# Side-chain variants of a nanobody against a response regulator domain

The target is a response regulatory domain-containing protein from Pseudomonadaceae.

Target sequence: MSADAENVVLIVEDEPLILMLLADYLSGVGYRVLQAENGEQAFEILATKPHLDLMITDYRLPGGISGVQIAEPAVKLRPELKVIFISGYPAEIVDSGSPIAAKAPILAKPFTMETLQSQIQELLA

Starting nanobody: QLQLVESGGGLVQAGGSMRLSCAASRNIINYPMGWHRQAPGKQRELVAKISRDRPYYADSVKGRFTISRDNTKNTVYLQMNSLKVEDTAVYYCAAAEKRTLILYWGQGTQVTVSS

This is the structural model for those sequences.
């Protein structure tokens, strides 16, 4: 747990059971979790300008929207926002040419919840 | 590795009830479980999901369907009441593995609601 206020994490994941699993785990270890099932919901949440420390997003989302397309404008508005990408094909994120992709951690599927938590702790330290 | 087998589907008249079962090949206590359905010509949609004891329902079925689990039998149930013709679909059971985030699916069971 951080020594400060509860950290806020936005999870963008289009599979409902996976989103529930991620949200339940991260809430259980002490994060406040905002949930989005697609890019539209993610943009709606971001537009309300909530306090937000971390975005975790799949790279591939329905409707032709990528996780990079969500993360880029989010980081421009919040330069201190941290991002983790989840992907089955990490090279596609690197090949996107995005500056966010060059510096954000990419968590290759499959991964464990312990690995995810460790990445979050390192980013938010 | 986790296998899911649905049963209980069939033909039912509108206004009727039916219970679906999803038998898992091993202990499911740590798996979020869900029921999805796919009507002809439509995309698969979530019907209900359950994590531990907390259920969630799609708006279209809220108040009519109940998801439950029996961890001693490694089984998840979907009780469907007040069935409508619009509930006609193939119903799929799904489970998410906590450690790896792998999603497992059953082969589905047909539910047909006649007017």
């Amino acid at each position: 747990m951080s020594a400060d206020a509860e950290n806020v994490v936005l999870i963008v994941e289009d599979e409902p059971l996976i989103l529930m699993l991620l949200a339940d785990y991260l809430s259980g270890v002490g994060y406040r979790v905002l949930q989005a099932e697609n890019g539209e919901q993610a943009f709606e949440i971001l537009a309300t300008k909530p306090h937000l420390d971390l975005m975790i997003t799949d790279y591939r989302l329905p409707g032709g929207i990528s996780g990079v397309q969500i993360a880029e404008p989010a980081v421009k508005l919040r330069p201190e926002l941290k991002v983790i990408f989840i992907s089955g094909y990490p090279a596609e994120i690197v090949d996107s040419g995005s500056p966010i992709a060059a510096k954000a951690p990419i968590l290759a599927k499959p991964f464990t919840m312990e690995t995810l938590q460790s990445q979050i702790q390192e980013l938010l330290a | 590795q986790l296998q899911l087998v649905e049963s209980g589907g069939g033909l039912v008249q509108a206004g009727g009830s039916m219970r679906l079962s999803c038998a898992a090949s091993r202990n499911i206590i740590n798996y979020p479980m869900g029921w999805h359905r796919q009507a002809p010509g439509k995309q698969r949609e979530l019907v209900a999901k359950i994590s531990r004891d907390r259920p969630y329902y799609a708006d279209s079925v809220k108040g009519r369907f109940t998801i439950s689990r029996d961890n001693t039998k490694n089984t998840v149930y979907l009780q469907m009441n007040s069935l409508k013709v619009e509930d006609t679909a193939v119903y799929y059971c799904a489970a998410a593995e906590k450690r790896t985030l792998i999603l497992y699916w059953g082969q589905g069971t047909q539910v047909t609601v006649s007017s």

The site on the target combines a helical stretch (Pro16, Leu17, Ile18, Met20, Leu21 and Asp24), the loop residues Glu15 and Glu37, and a segment where Pro110, Phe111 and Thr112 lead into helical Met113 and Glu114. Both chains are numbered sequentially, without an antibody numbering scheme.

All structures and outcomes here are computational predictions, judged at the interface rather than measured. Each trial is compared with the parent sequence, the best design up to that point.

## 1. Position 103

With threonine in place of Leu103 in CDR3, predicted binding is improved. Leucine lies against the target's Glu15 and Leu17, whereas threonine hydrogen-bonds to Glu15, suggesting that a hydroxyl suits this acidic spot. The swap is kept.

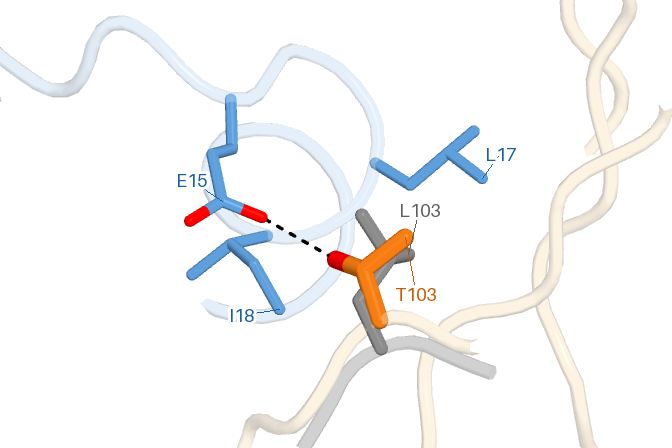
Threonine (orange) replaces Leu103 (gray) beside the target's Glu15, Leu17 and Ile18 (blue). Only one of the repeated predictions is pictured each time, with dashes for its possible hydrogen bonds; the text counts only contacts that most of the models share.

## 2. Positions 32 and 54

Isoleucine in place of Pro32 in CDR1, with tyrosine in place of Arg54 in CDR2, is predicted to be strongly deleterious. In the parent sequence, proline rests on the target's Leu21 and arginine forms a salt bridge with its Asp24. The variant cannot be placed reliably, and neither swap can be singled out.

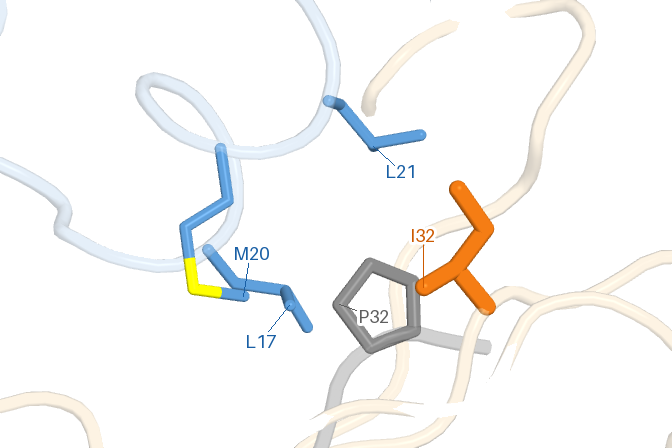
Isoleucine replaces Pro32 near the target's Leu17, Met20 and Leu21.

## 3. Positions 34 and 95

Tryptophans in place of Gly34 in CDR1 and Ala95 in CDR3 greatly reduce predicted binding. Both original residues only graze the target's Leu17. No dependable complex emerges, perhaps because there is too little room for two large rings.

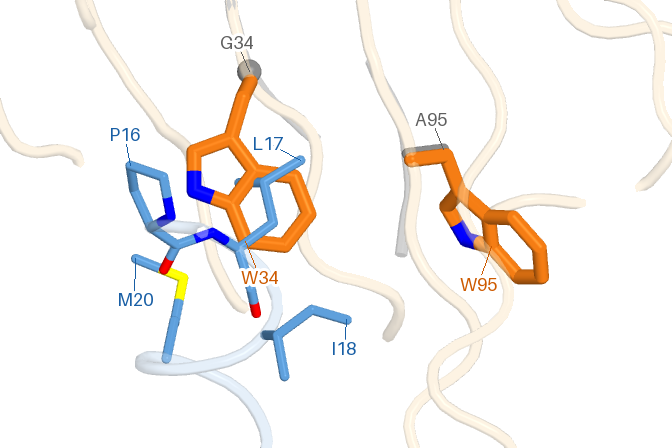
Tryptophans replace Gly34 and Ala95, overlaid on the parent's pose near the target's Pro16, Leu17 and Ile18.

## 4. Position 100

With valine in place of Thr100 in CDR3, the nanobody is predicted to bind more weakly. Threonine brushes the target's Pro110, and valine adds only a light touch on Phe111. Meanwhile the nanobody's Lys98 loses contact with the target's Met113, so the cost may be indirect.

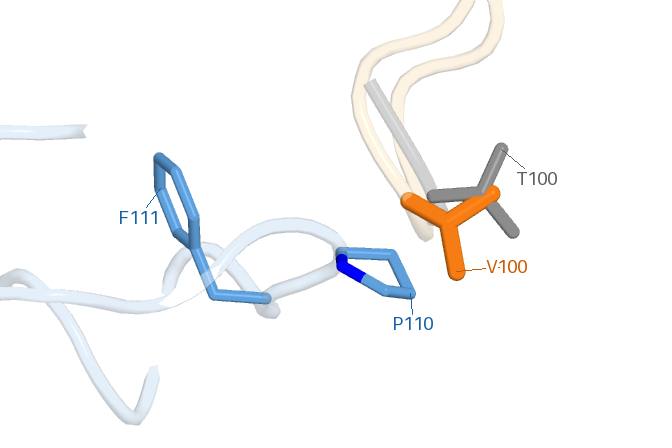
Valine replaces Thr100 beside the target's Pro110 and Phe111.

## 5. Position 103

Isoleucine in place of Thr103 reduces predicted binding. It lies against the target's Glu15 and Ile18 but cannot hydrogen-bond to the glutamate. Both leucine and isoleucine trail threonine, which supports a preference for a small polar residue here.

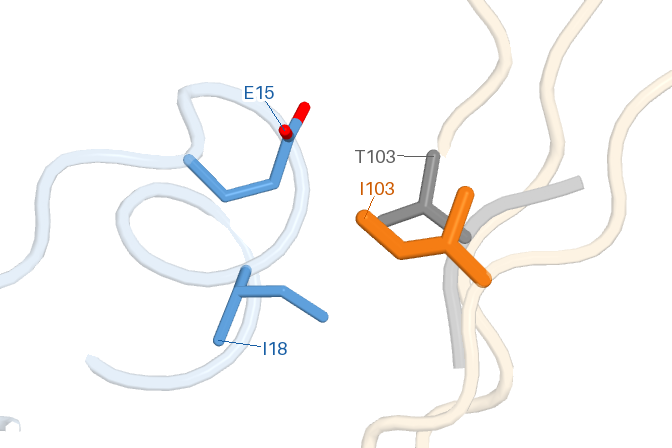
Isoleucine replaces Thr103 beside the target's Glu15 and Ile18.

## 6. Positions 54 and 56

Serine in place of Arg54 and phenylalanine in place of Tyr56, both in CDR2, are together predicted to be neutral. Arginine's salt bridge to the target's Asp24 and tyrosine's contact with its Met20 disappear, leaving serine just grazing Met20. Those interactions appear dispensable, but the parent sequence stays.

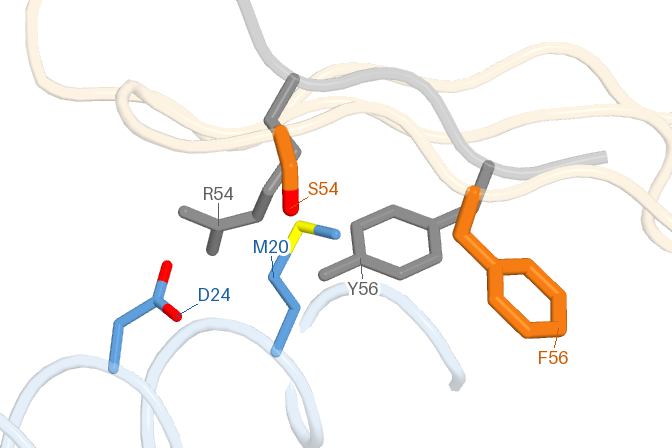
Serine and phenylalanine replace Arg54 and Tyr56 near the target's Met20 and Asp24.

## 7. Positions 96 and 101

With leucine in place of Ala96 and arginine in place of Leu101, both in CDR3, predicted binding is greatly reduced. In the parent sequence, alanine meets the target's Leu17 and Leu21, and Leu101 meets its Leu21 and Phe111. The variant has no trustworthy pose. Crowding, a charge on this nonpolar surface, or both could be responsible.

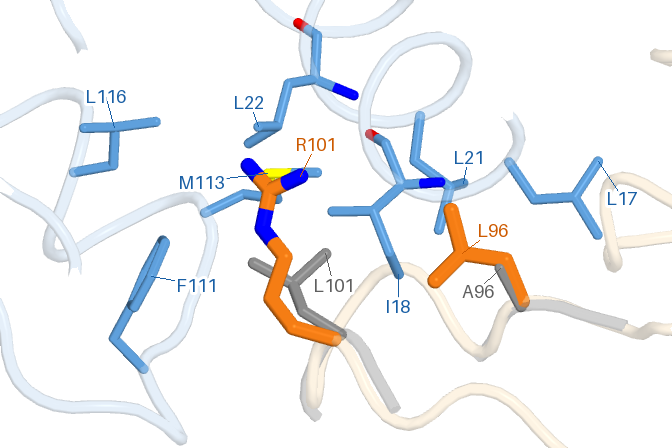
Leucine and arginine replace Ala96 and Leu101, overlaid on the parent's pose near the target's Leu17, Leu21 and Phe111.

## 8. Position 32

Leucine in place of Pro32 is predicted to be strongly deleterious. Proline sits against the target's Leu21, while the leucine variant finds no convincing fit. Space here seems limited, which could also account for trial 2.

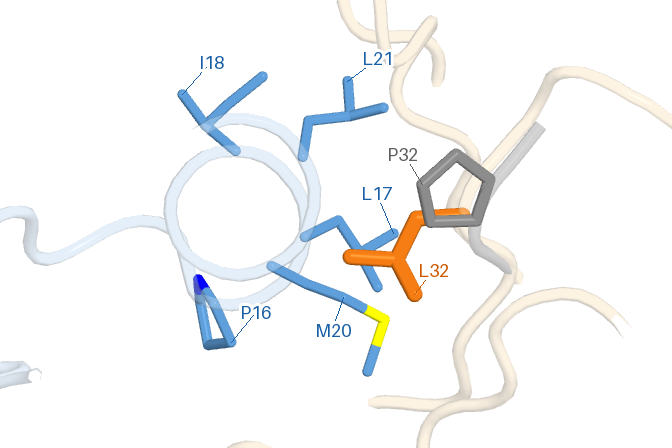
Leucine replaces Pro32, overlaid on the parent's pose near the target's Leu17, Met20 and Leu21.

## 9. Positions 49 and 50

Tryptophan in place of Lys49 and methionine in place of Ile50, both in CDR2, reduce predicted binding. Tryptophan keeps lysine's contacts with the target's Leu17 and Met20, while position 50 loses its slight touch on Met20.

The nanobody also shifts. Its Arg99 gains interactions with the target's Met113 and Glu114, but its Ser51 leaves Met20 and Asp24, and its Ala96 leaves Leu17. The gains apparently fail to offset the losses along the helix.

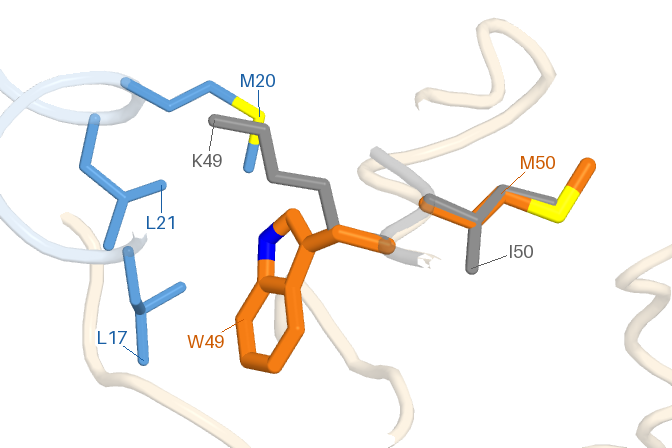
Tryptophan and methionine replace Lys49 and Ile50 near the target's Leu17, Met20 and Leu21, with the parent overlaid on the new pose.

## 10. Position 51

With leucine in place of Ser51 in CDR2, the nanobody is predicted to bind more tightly. Serine touches the target's Met20 and hydrogen-bonds to its Asp24. Leucine lies against both, and the nanobody's Arg52 gains a salt bridge to Asp24. The larger nonpolar surface and the new charge pair plausibly outweigh the lost hydrogen bond. The swap is carried forward.

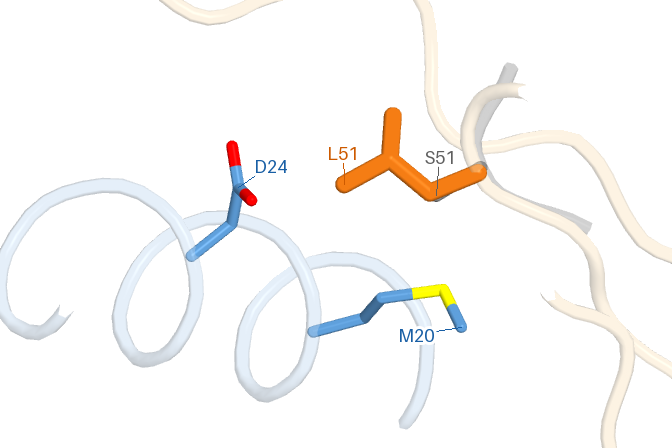
Leucine replaces Ser51 beside the target's Met20 and Asp24.

## 11. Positions 50 and 98

Phenylalanine in place of Ile50, with tyrosine in place of Lys98 in CDR3, is predicted to be deleterious. Position 50 still skims the target's Met20, and position 98 still meets its Leu21, Tyr25 and Met113. The contacts do not explain the decline.

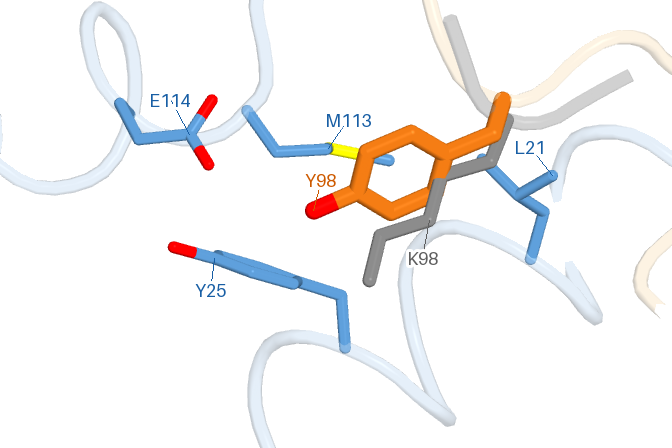
Tyrosine replaces Lys98 near the target's Leu21, Tyr25 and Met113.

## 12. Position 51

Glutamate in place of Leu51 greatly reduces predicted binding. It keeps leucine's contact with the target's Met20 but brings a negative charge close to Asp24. The nanobody's Arg52 loses its salt bridge to that aspartate, and its Pro32 and Lys98 also lose contacts. Repulsion between the acids is the likely cause.

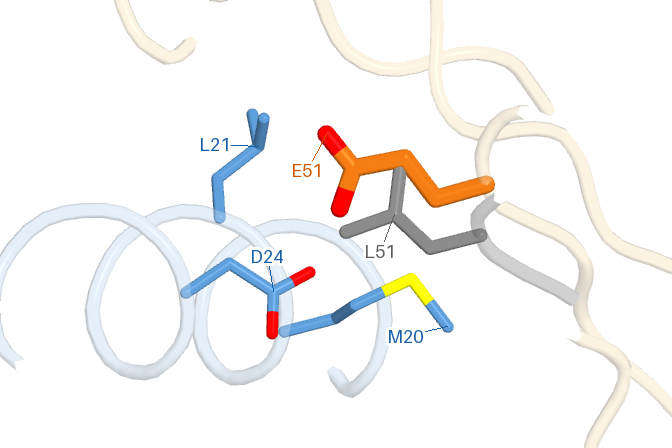
Glutamate replaces Leu51 near the target's Met20, Leu21 and Asp24.

## 13. Position 49

With valine in place of Lys49, the nanobody is predicted to bind far more weakly. Lysine stretches across the target's Pro16, Leu17 and Met20 and hydrogen-bonds to the Pro16 backbone. Valine has neither the reach nor the amino group, which may be why no reliable complex is found.

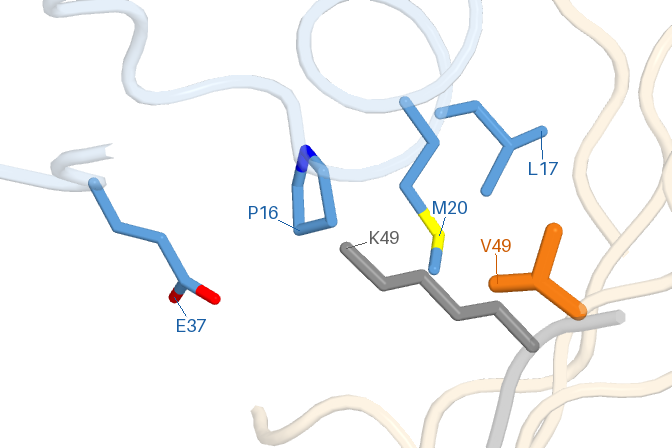
Valine replaces Lys49 near the target's Pro16, Leu17, Met20 and Glu37.

## 14. Position 101

Threonine in place of Leu101 is predicted to be beneficial. Leucine contacts the target's Leu21 and Phe111. Threonine settles against Ile18 and Phe111, and hydrogen-bonds to the Phe111 backbone through both its side chain and its own backbone.

The nanobody's Arg99 also gains a backbone hydrogen bond with the target's Met113, although its Lys98 draws back from Leu21 and Met113. The smaller residue may let CDR3 lie closer to the target's main chain. The swap is kept.

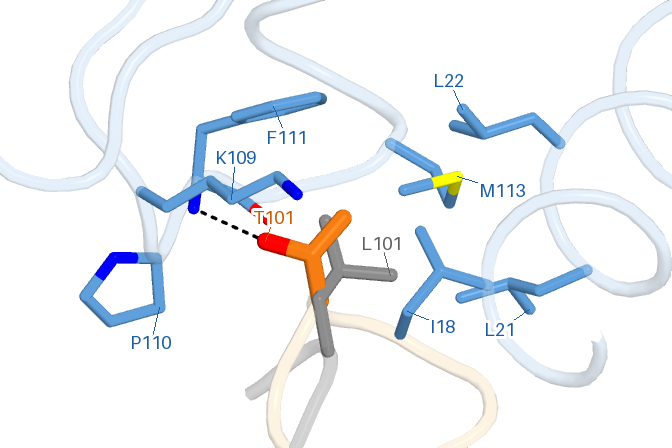
Threonine replaces Leu101 among the target's Ile18, Leu21, Phe111 and Met113.

## 15. Positions 32 and 98

Alanine in place of Pro32 and arginine in place of Lys98 together improve predicted binding. Alanine keeps proline's contacts with the target's Leu17 and Leu21 but gives up Met20. Where lysine only grazes the target, arginine rests on Leu21 and forms a salt bridge with Asp24. This trial alone cannot divide the credit, and both swaps are carried forward.

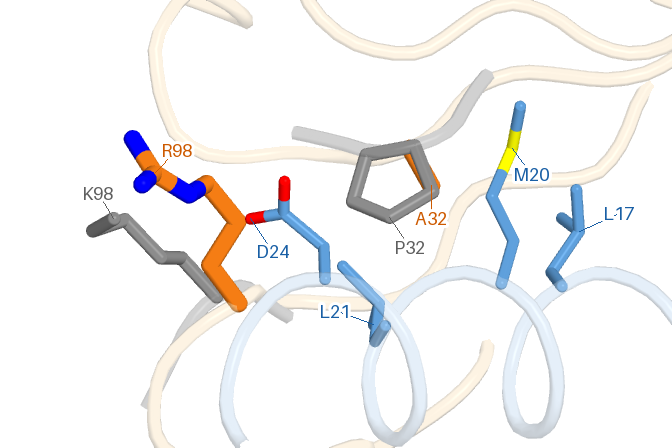
Alanine and arginine replace Pro32 and Lys98 near the target's Leu17, Leu21 and Asp24.

## 16. Position 95

Valine in place of Ala95 is predicted to be deleterious. Either residue scarcely reaches the target's Leu17, but the nanobody's Arg99 no longer lies against the target's Glu114. The branched side chain may disturb CDR3 from its base.

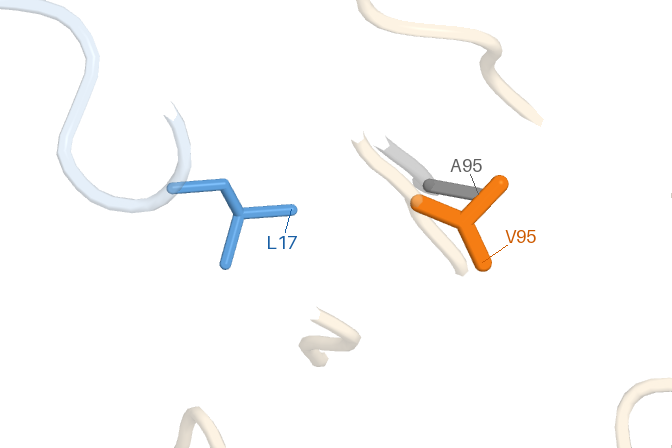
Valine replaces Ala95 near the target's Leu17.

## 17. Position 98

With lysine in place of Arg98, predicted binding is essentially unchanged. Contact with the target's Leu21 survives, while the salt bridge to Asp24 is lost. This points to Ala32 as the main source of the gain in trial 15. The parent sequence retains arginine.

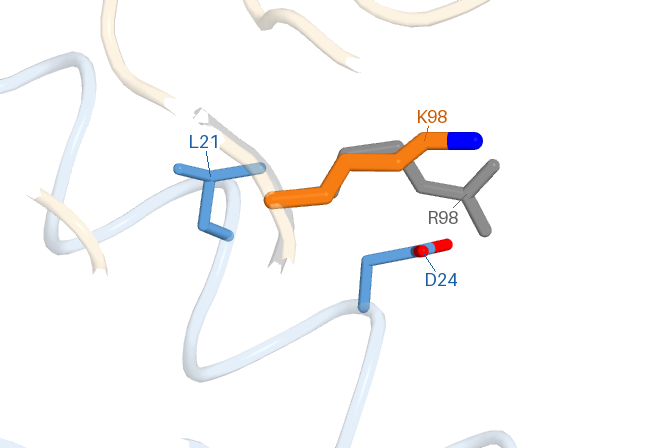
Lysine replaces Arg98 beside the target's Leu21 and Asp24.

## What the predictions favor

The best design is that of trial 15, which differs from the start by Ala32, Leu51, Arg98, Thr101 and Thr103. It is predicted to bind far more tightly than the starting nanobody, with a confidently modelled interface.

Final nanobody: QLQLVESGGGLVQAGGSMRLSCAASRNIINYAMGWHRQAPGKQRELVAKILRDRPYYADSVKGRFTISRDNTKNTVYLQMNSLKVEDTAVYYCAAAERRTTITYWGQGTQVTVSS

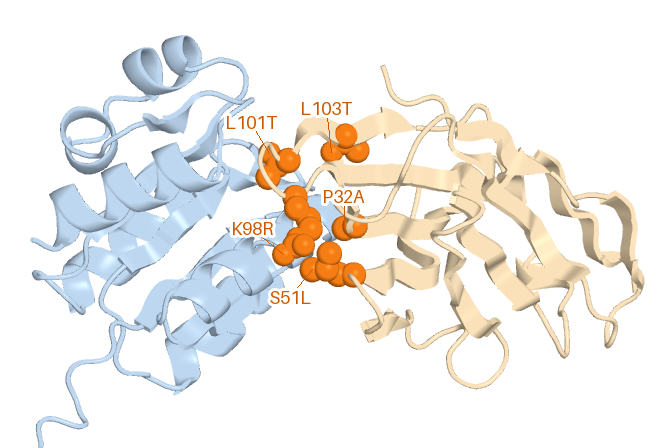
The final complex shows the target in pale blue and the nanobody in pale orange, with side chains that differ from the start as orange spheres.

The predictions favor covering the target's Leu17, Met20 and Leu21 with side chains of fitting size. On the nanobody, that means alanine at 32 and 96, nonpolar leucine at 51, and a long lysine at 49 that also reaches the backbone of the target's Pro16. The nanobody's Arg52 and Arg98 pair with the target's Asp24, though lysine serves about as well at 98.

In CDR3, threonine is favored over leucine at 101, against the target's Ile18 and Phe111. It is also favored at 103, although its hydrogen bond to the target's Glu15 is not among the final design's contacts. The nanobody's Arg99 engages the target's Met113 backbone and Glu114, while its Ile102 covers the target's Pro110.

The predictions disfavor bulky residues at 32, an acid at 51, and valine at 49, 95 or 100. Larger residues at 34 and 96, aromatics at 49, 50 and 98, and arginine at 101 also warrant caution, though these are tested only in paired swaps.